# Antibody edits at a charged site on a phage tail protein

This site poses a problem of mixed chemistry. Several arginines lie among acidic side chains and small nonpolar patches, mostly on loops, so a binder must accommodate both signs of charge while finding enough surface to pack against. The target is a phage tail protein from Gammaproteobacteria, possibly a single domain of it, and the binder is an antibody Fv. All structures and binding effects described here are predicted by computation, and none is measured in a laboratory.

Target sequence: MAETLPDVPMDREPQITPQASVDTVKFGDGYEQRRPSGINHIKDQASVSWSRLRRHEFDSLFPFLKNRLGVTPFLWTPPGGSAPRKWVCETLSHAQANAVLWRVSATFREVVA

Starting design: VH: DVQLQESGPSLVKPSQTLSLTCSVTGDSVTDDYWSWIRKFPGNRLEYMGYVTASGRAIYNPSLKSRISITRDTSKNQYYLDLNSVTTEDTATYYCANYFLEYWGQGTLVTVSA VL: DIVLTQSPATLSVTPGNSVSLSCRASQSIGSYLHWYQQKSHESPRLLIKAASTLESGIPSRFSGSGSGTDFTLSINSVETEDFGMYFCQQDYGTHYTFGGGTKLEIK

A model of the two together, with the target as the first chain:
């Protein structure tokens, strides 16, 4: 059962970008053939950030993402969405913005199961 | 320029529900977390809880059984409901953003028979 | 709960003199300690964040120091507009708390 992304103050307007997974075969004359890599080949990628996390929020969020990085799906409902969707964290970074605030940046790729 | 304004009744009878509204201008209620704080006679401040940008609420453990913080994104408002009040809930109630940088002017609520 | 104990409860000072206000936490809270001023009939005003960082627009006569459990707000050369209540507040824990306050009054 996938766990839910910790609800800590995410920055406004995460960028959601559809992405296609396509098999491409290239030929010696520069011609290409493209076909879907499978069922549900179009999935969203999200660029998300948290720029004003308190320590207890950082301690909740960052280990959650790091422990699942690249592998384990989690649930998240993007702004304007009606239901949780499954995502995998593809990239993750952090910095301490000042003495008490933490910054985390991540990309999420939507997954089916 | 963010402004917050509390509104609601100034007198509530014991055992009733104290209900207050915070009207937010200069920001969207979906773009920050929003807090309620109260100041008792004798100048003691108590952090009551907050509502997140996704609409979830986190409460002071001492109030958890009696408190509800909600919002209405279409009106750009968030709300405090405090059930089963006693005279000990007489206080000035403030709304504020999550980091307590912007405060409303406060509203005195007296709980009296 | 993390308890913040402020002392003294009341501090009388002649304008022009300097003062220090104490806030002690019941456990280590790093630098997650903030200072607020509240004058009569006004809302609280953030002065110092993260123990020592002066908020924009706050006069440089205010300063903060300390970490862990012991914190100090200092006011160099107190001015008449500085009289009022001062509160410390912590956001280290998942539940945020305020100190009991120090009243700064004219001697």
């Amino acid at each position: 059962m996938a766990e839910t992304l910790p609800d800590v103050p995410m920055d406004r307007e995460p960028q959601i970008t559809p992405q296609a997974s396509v098999d491409t075969v290239k030929f010696g004359d520069g011609y290409e053939q493209r076909r879907p890599s499978g069922i549900n080949h179009i999935k969203d990628q999200a660029s998300v950030s948290w720029s004003r996390l308190r320590r207890h929020e950082f301690d909740s969020l960052f280990p959650f993402l790091k422990n699942r990085l690249g592998v384990t799906p989690f649930l998240w409902t993007p702004p304007g969405g009606s239901a949780p969707r499954k995502w995998v964290c593809e990239t993750l970074s952090h910095a301490q913005a000042n003495a008490v605030l933490w910054r985390v940046s991540a990309t999420f790729r939507e997954v089916v199961a | 320029d963010v402004q917050l304004q509390e509104s609601g009744p100034s007198l509530v009878k014991p055992s009733q529900t104290l209900s207050l509204t915070c009207s937010v201008t200069g920001d969207s209620v979906t773009d920050d977390y929003w807090s309620w704080i109260r100041k008792f006679p004798g100048n003691r401040l108590e952090y009551m809880g907050y509502v997140t940008a996704s609409g979830r609420a986190i409460y002071n453990p001492s109030l958890k059984s009696r408190i509800s913080i909600t919002r209405d994104t279409s009106k750009n408002q968030y709300y405090l409901d405090l059930n089963s009040v006693t005279t000990e809930d007489t206080a000035t109630y403030y709304c504020a953003n999550y980091f307590l940088e912007y405060w409303g002017q406060g509203t005195l609520v007296t709980v009296s028979a | 709960d993390i308890v913040l104990t402020q002392s003294p409860a009341t501090l009388s000072v002649t304008p022009g003199n300097s003062v220090s206000l104490s806030c002690r936490a019941s456990q280590s809270i790093g630098s997650y300690l903030h200072w607020y001023q509240q004058k009569s009939h006004e809302s609280p005003r953030l002065l110092i964040k993260a123990a020592s960082t002066l908020e924009s627009g706050i006069p440089s006569r205010f300063s903060g120091s300390g970490s862990g459990t012991d914190f100090t707000l200092s006011i160099n050369s107190v001015e008449t507009e500085d009289f009022g209540m001062y509160f410390c507040q912590q956001d280290y824990g998942t539940h945020y708390t305020f100190g009991g306050g120090t009243k700064l009054e004219i001697k």

The prefixes H: and L: mark the binder's heavy and light chains, and unprefixed residues belong to the target. Numbering is sequential along each chain and follows no antibody scheme.

In the starting model, CDR-H1 and CDR-H2 meet Asp7, Val8, Pro9 and Arg12. CDR-H3 reaches Pro9, Arg52, Arg54 and Glu57, while the light chain covers Arg54 to His56, Val100 and Trp102. Each variant is built on the working design, the best so far, and compared with it.

## H:Ser54→Gly, H:Arg56→Trp and H:Tyr98→Leu

Combining H:Ser54→Gly, H:Arg56→Trp and H:Tyr98→Leu puts the variant far behind in the prediction. Originally, H:Ser54 hydrogen-bonds to Asp7 and H:Arg56 rests against it, while H:Tyr98 contacts Pro9 and hydrogen-bonds to Arg54 and Glu57. The edits remove hydroxyls and a positive charge near acidic residues, but the variant cannot be placed reliably, and no single edit can be blamed.

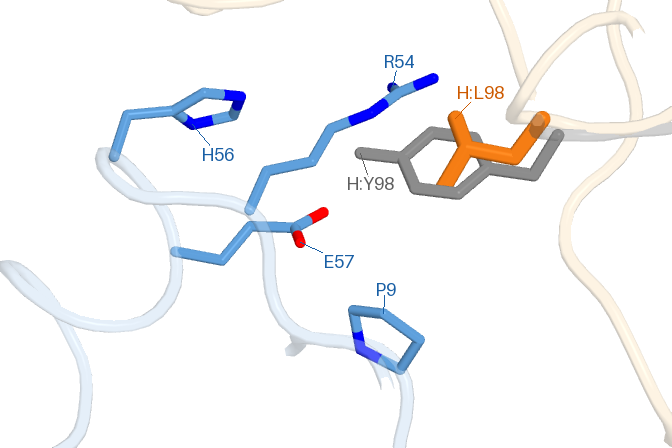
H:Tyr98→Leu is overlaid on the earlier design's pose near Pro9, Arg54, His56 and Glu57, with the old side chain gray, the new one orange and target residues blue. Each close-up shows one of several predicted models, with close polar atoms joined by dashes; the description keeps to bonds found in a majority of the models.

## H:Tyr98→Glu

With H:Tyr98→Glu alone, the modelled interface deteriorates sharply, and no dependable binding geometry emerges. Glutamate could in principle pair with Arg54, but it lacks the ring that lies against Pro9 and may repel Glu57. Tyrosine probably suits this spot because it offers both packing and hydrogen bonding without a charge.

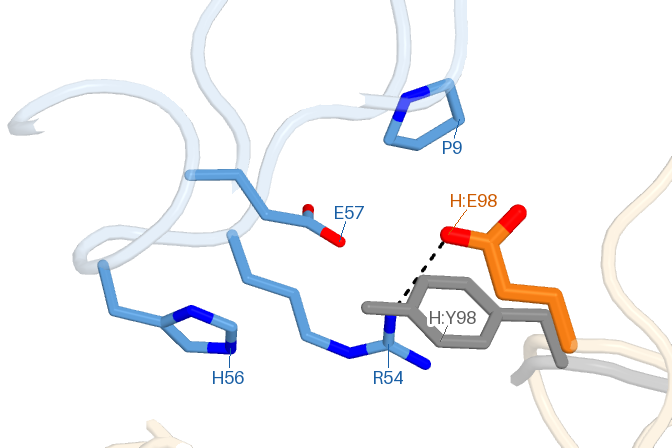
H:Tyr98→Glu is shown with Pro9, Arg54, His56 and Glu57.

## H:Asp31→Ser

H:Asp31→Ser leaves the prediction about level and is not kept. Serine still lies against Arg12 but loses the aspartate's salt bridge and backbone hydrogen bond. Nearby H:Asp27 also pairs with Arg12, which may make this charge dispensable.

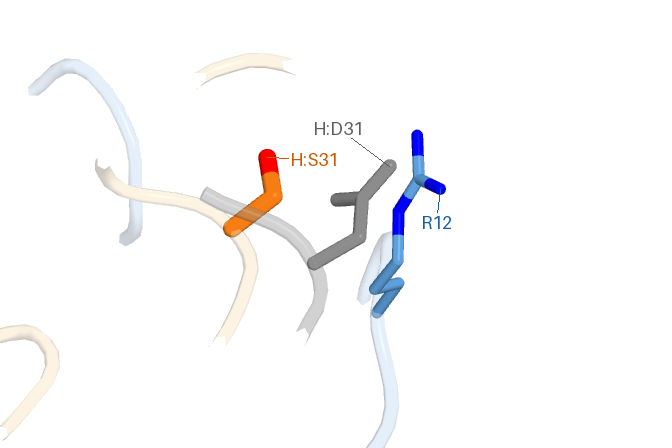
H:Asp31→Ser is shown with Arg12.

## H:Tyr33→Leu, H:Phe99→Gln and L:Tyr32→Gln

The variant carrying H:Tyr33→Leu, H:Phe99→Gln and L:Tyr32→Gln is predicted to bind much more weakly. The original rings cover separate patches: H:Tyr33 at Val8 and Pro9, H:Phe99 at Arg52 and Arg54, and L:Tyr32 at Arg55 and Val100. The tyrosines also supply hydrogen bonds. Losing so much aromatic surface at once is a plausible cause, although the new contacts are too uncertain to read.

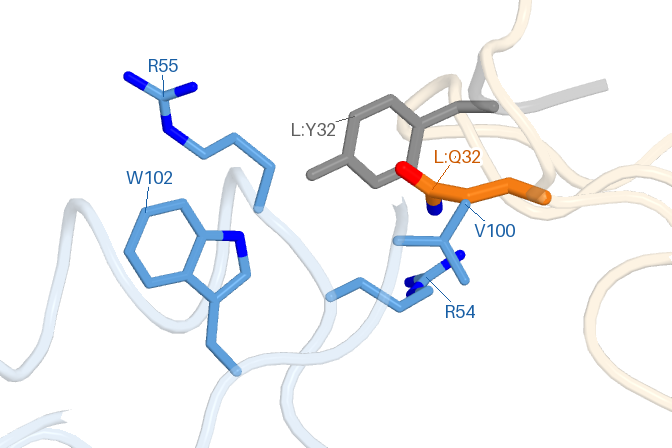
L:Tyr32→Gln is shown with Arg54, Arg55, Val100 and Trp102.

## L:Tyr96→Gln

After L:Tyr96→Gln in CDR-L3, predicted binding is essentially unchanged. Tyrosine packs and hydrogen-bonds with Arg54 and His56, whereas glutamine only grazes Arg54. Some neighbouring contacts also lapse, and L:Asp91 gains a backbone hydrogen bond to Arg54. The contacts do not explain why these losses cost so little, and the tyrosine stays.

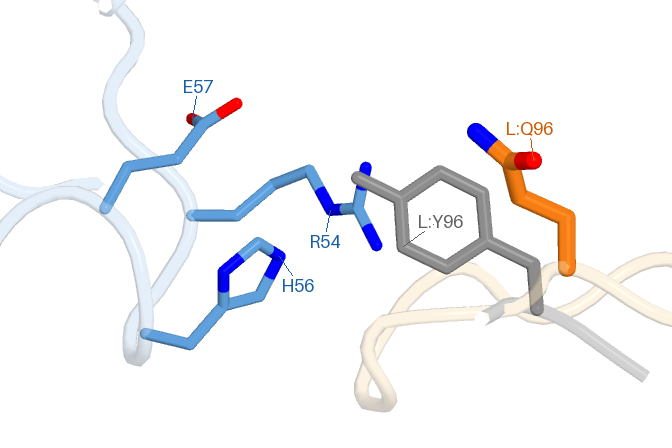
L:Tyr96→Gln is shown with Arg54, His56 and Glu57.

## L:Thr94→Pro

L:Thr94→Pro comes out ahead in the prediction and enters the working design. Proline sits against His56 just as threonine does. Hydrogen bonds are lost from L:Tyr96 to His56, from L:Tyr32 to Trp102 and, through the backbone, between H:Tyr98 and Arg54, so the contacts do not account for the gain. Proline restricts the backbone and may hold CDR-L3 in a useful shape.

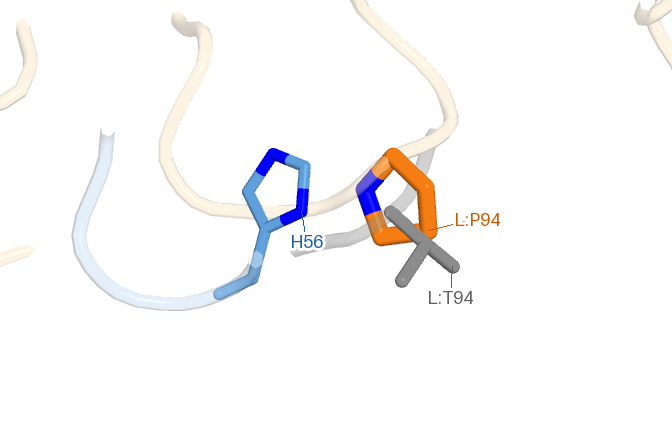
L:Thr94→Pro is shown with His56.

## L:Tyr32→Trp

The edit L:Tyr32→Trp makes the modelled interface deteriorate severely. In the working design, this CDR-L1 tyrosine fits against Arg54, Arg55 and Val100 and hydrogen-bonds to the backbone of the latter two. The variant has no trustworthy placement, but the larger indole may simply not fit between these target segments.

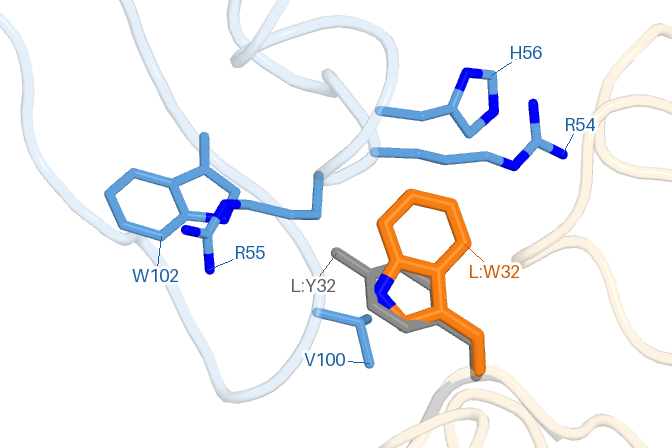
L:Tyr32→Trp is overlaid on the earlier design's pose with Arg54, Arg55, His56, Val100 and Trp102.

## L:Ser31→Gly

With L:Ser31→Gly, the binder is predicted to bind more weakly. Serine only brushes Ala99 and Val100, and glycine keeps a faint contact with Val100. The binder nevertheless shifts, and packing is lost between L:Ala50 and Val100 and between H:Asp31 and Arg12. Glycine's flexibility may unsettle CDR-L1, which would let a peripheral residue affect distant contacts.

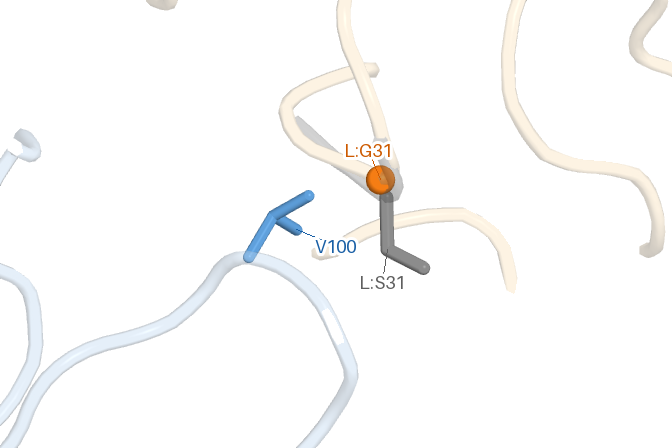
L:Ser31→Gly is shown with Val100, with the old binder overlaid on the new pose.

## H:Thr52→His

H:Thr52→His falls behind in the prediction. Histidine remains against Asp7 but loses the threonine's hydrogen bond, and the salt bridge from H:Asp27 to Arg12 also disappears. A short hydroxyl side chain seems better placed than a bulkier imidazole to donate to this carboxylate.

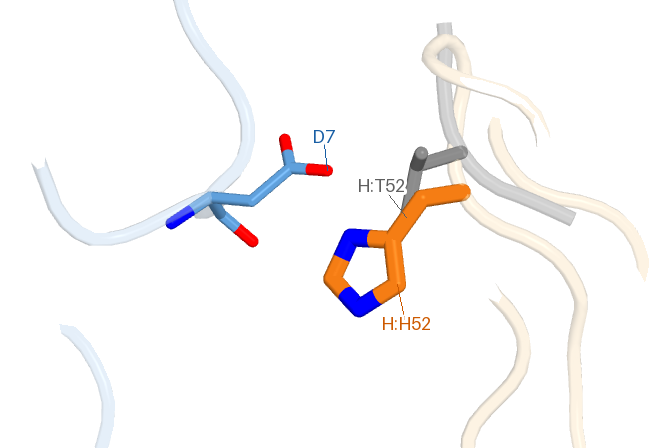
H:Thr52→His is shown with Asp7.

## L:Tyr92→Trp

The prediction hardly moves with L:Tyr92→Trp, and the edit is dropped. Tyrosine skims His56, while tryptophan settles against Arg55. Arg54 gains backbone hydrogen bonds with L:Asp91 and L:Gly93, but loses its salt bridge and packing with L:Asp91 and its hydrogen bond with L:Tyr96. The gains and losses appear to cancel.

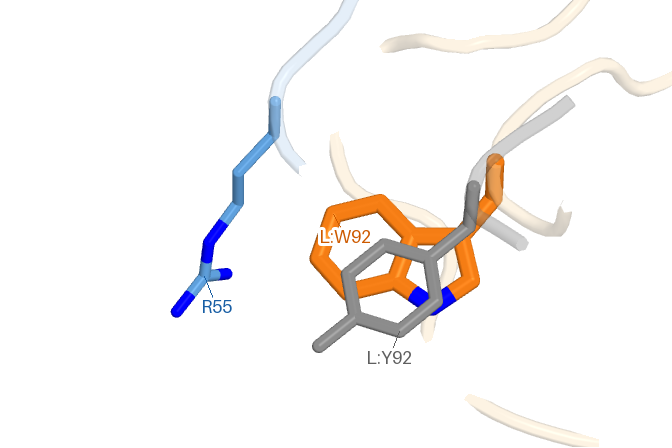
L:Tyr92→Trp is shown with Arg55.

## H:Asp27→Gly, L:Tyr32→Phe and L:Asp91→Leu

Under H:Asp27→Gly, L:Tyr32→Phe and L:Asp91→Leu together, the modelled interface deteriorates. Glycine gives up the salt bridge to Arg12, and leucine trades the one to Arg54 for contact with Val100. Phenylalanine lies against Ala99 and Val100 without the tyrosine's hydrogen bonds. The added nonpolar contact, including H:Phe99 against Leu101, apparently does not repay the polar losses, though the individual costs are unresolved.

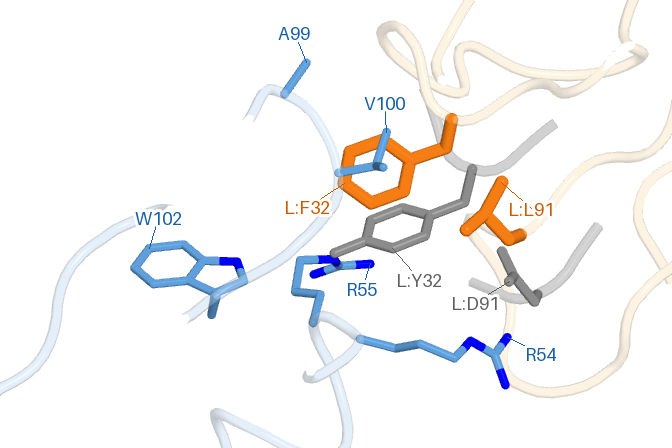
L:Tyr32→Phe and L:Asp91→Leu are shown with Arg54, Arg55, Ala99, Val100 and Trp102.

## H:Asp31→Asn, H:Tyr98→Phe and L:Ser31→Lys

H:Asp31→Asn, H:Tyr98→Phe and L:Ser31→Lys jointly come out far behind in the prediction, leaving the binding geometry uncertain. Asparagine removes a charge paired with Arg12, phenylalanine lacks the hydroxyl available to Arg54 and Glu57, and lysine adds positive charge near Ala99 and Val100. Since H:Asp31 tolerates serine, suspicion falls more on the other edits. Every replacement of H:Tyr98 accompanies a large predicted loss, but only glutamate is tested alone.

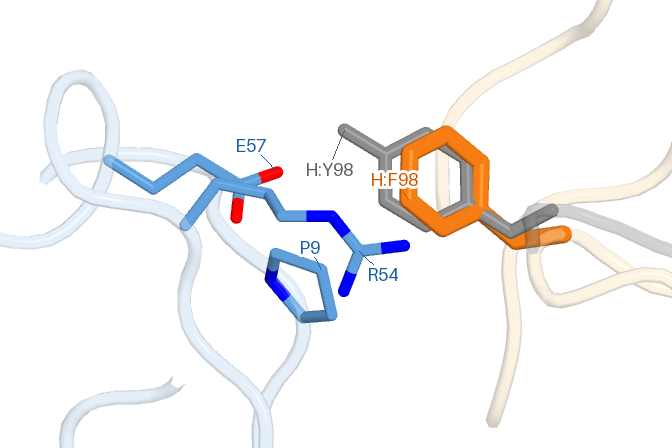
H:Tyr98→Phe is shown with Pro9, Arg54 and Glu57.

## H:Phe99→Tyr

With H:Phe99→Tyr, the variant is predicted to bind more tightly and becomes the working design. Phenylalanine lies against Arg52 and Arg54. Tyrosine keeps the Arg52 contact and adds a hydrogen bond to that residue's backbone. Arg54 loses packing with L:Tyr32 and L:Asp91 but gains backbone hydrogen bonds with L:Asp91 and L:Gly93. The likely advantage is an added polar anchor that preserves the ring.

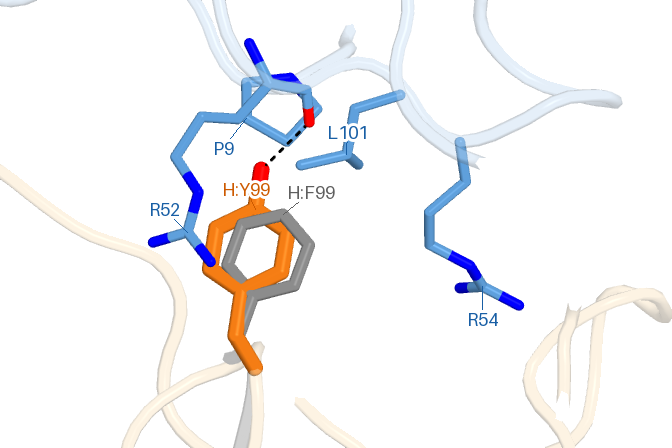
H:Phe99→Tyr is shown with Pro9, Arg52, Arg54 and Leu101.

## H:Asp31→Ser, H:Tyr33→Phe and L:Tyr32→Asn

When H:Asp31→Ser, H:Tyr33→Phe and L:Tyr32→Asn are combined, the modelled interface improves, and all three are carried forward. Serine stays against Arg12 without the backbone hydrogen bond. Phenylalanine preserves packing with Val8 and Pro9 while shedding hydrogen bonds to Asp7 and Val8. Asparagine keeps Val100 but releases Arg55 and Trp102, and H:Arg56 gains contact with Asp7.

These changes are mostly losses and do not explain the gain, which cannot be assigned to one edit. They do show that L:Tyr32 need not remain aromatic in this background.

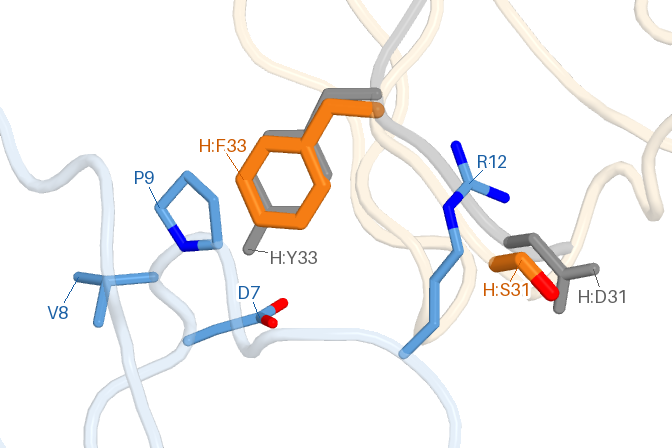
H:Tyr33→Phe and H:Asp31→Ser are shown with Asp7, Val8, Pro9 and Arg12.

## H:Asp32→Asn

H:Asp32→Asn makes no appreciable difference to the prediction and is not adopted. The aspartate forms a salt bridge with Arg12, which the neutral amide only just reaches. H:Asp27 still supplies a countercharge, again suggesting that the acids of CDR-H1 are partly redundant.

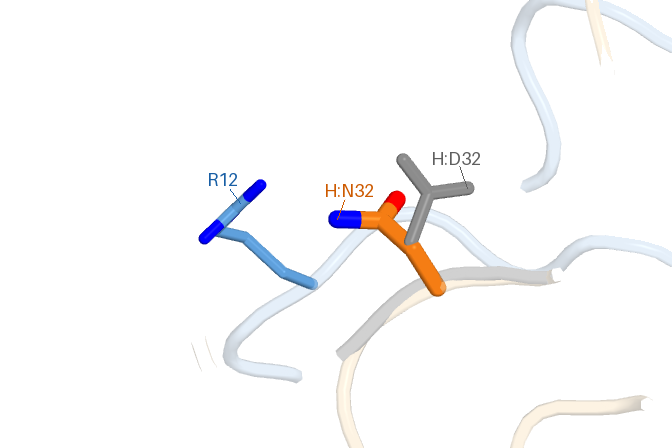
H:Asp32→Asn is shown with Arg12.

## L:Ser31→Leu

Predicted binding holds steady with L:Ser31→Leu, so serine remains. Leucine turns a glancing contact with Ala99 and Val100 into packing against Ala99, perhaps too small a patch to matter. Its tolerance fits the idea that glycine's penalty arises from flexibility and not from the missing hydroxyl.

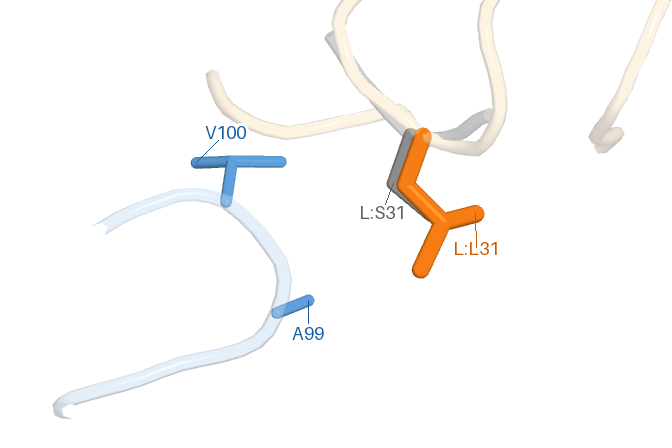
L:Ser31→Leu is shown with Ala99 and Val100.

## H:Asp27→Glu

The H:Asp27→Glu variant comes out about even in the prediction and is set aside. The longer acid keeps the salt bridge to Arg12 and adds packing, but H:Asp32 loses its own bridge and H:Arg56 leaves Asp7. The edit seems to redistribute contacts without net benefit.

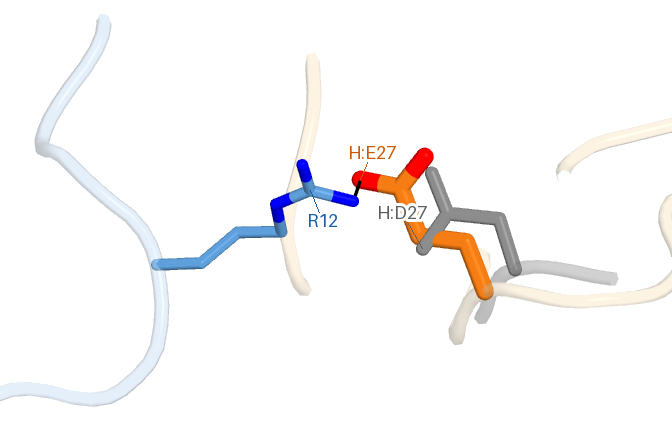
H:Asp27→Glu is shown with Arg12.

## H:Tyr99→Thr

H:Tyr99→Thr is predicted to bind far more weakly and is rejected. Threonine loses both the packing and the backbone hydrogen bond at Arg52, touching Leu101 as the binder shifts. H:Asp32 switches from Arg12 to Arg52, H:Glu101 loses its salt bridge to Arg52, and H:Arg56 leaves Asp7. A hydroxyl alone appears insufficient without the ring's reach and surface.

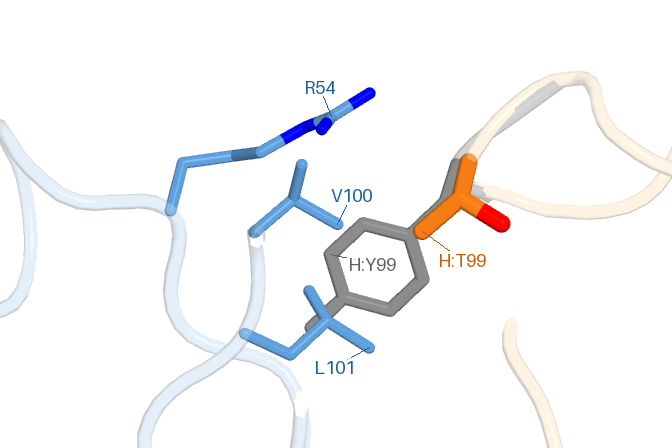
H:Tyr99→Thr is shown with Arg54, Val100 and Leu101, with the old binder overlaid on the new pose.

## The resulting design

The best design carries H:Asp31→Ser, H:Tyr33→Phe, H:Phe99→Tyr, L:Tyr32→Asn and L:Thr94→Pro. It comes out far ahead of the starting design in the prediction, and its interface is modelled with confidence.

Final design: VH: DVQLQESGPSLVKPSQTLSLTCSVTGDSVTSDFWSWIRKFPGNRLEYMGYVTASGRAIYNPSLKSRISITRDTSKNQYYLDLNSVTTEDTATYYCANYYLEYWGQGTLVTVSA VL: DIVLTQSPATLSVTPGNSVSLSCRASQSIGSNLHWYQQKSHESPRLLIKAASTLESGIPSRFSGSGSGTDFTLSINSVETEDFGMYFCQQDYGPHYTFGGGTKLEIK

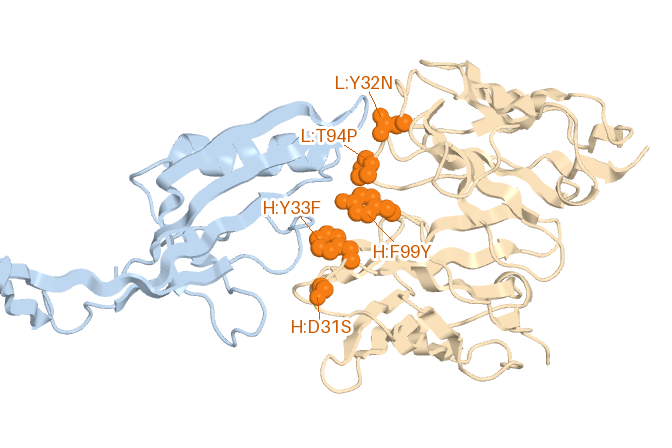
The whole final complex is shown with the target pale blue, the binder pale orange and side chains that differ from the start as orange spheres.

## What the target wants from a binder

The predictions favor a core of CDR-H3 tyrosines: H:Tyr98 spanning Pro9, Arg54 and Glu57, and H:Tyr99 against Arg52, which also pairs with H:Glu101. Around this core they favor short hydroxyl donors for Asp7, as in H:Thr52 and H:Ser54, and a ring at H:33 over Val8 and Pro9. Arg12 appears to want a nearby acid, retained at H:Asp27, while the charge at H:31 or H:32 can be spared.

On the light chain, the predictions favor proline at L:94. The best design holds Arg54 through backbone hydrogen bonds with L:Asp91 and L:Gly93, and covers Val100 with the compact L:Asn32 and L:Ala50.

The predictions argue against glutamate at H:98, threonine at H:99, histidine at H:52, tryptophan at L:32 and glycine at L:31, and against removing several rings or salt bridges at once. Extra peripheral packing brings no clear predicted gain.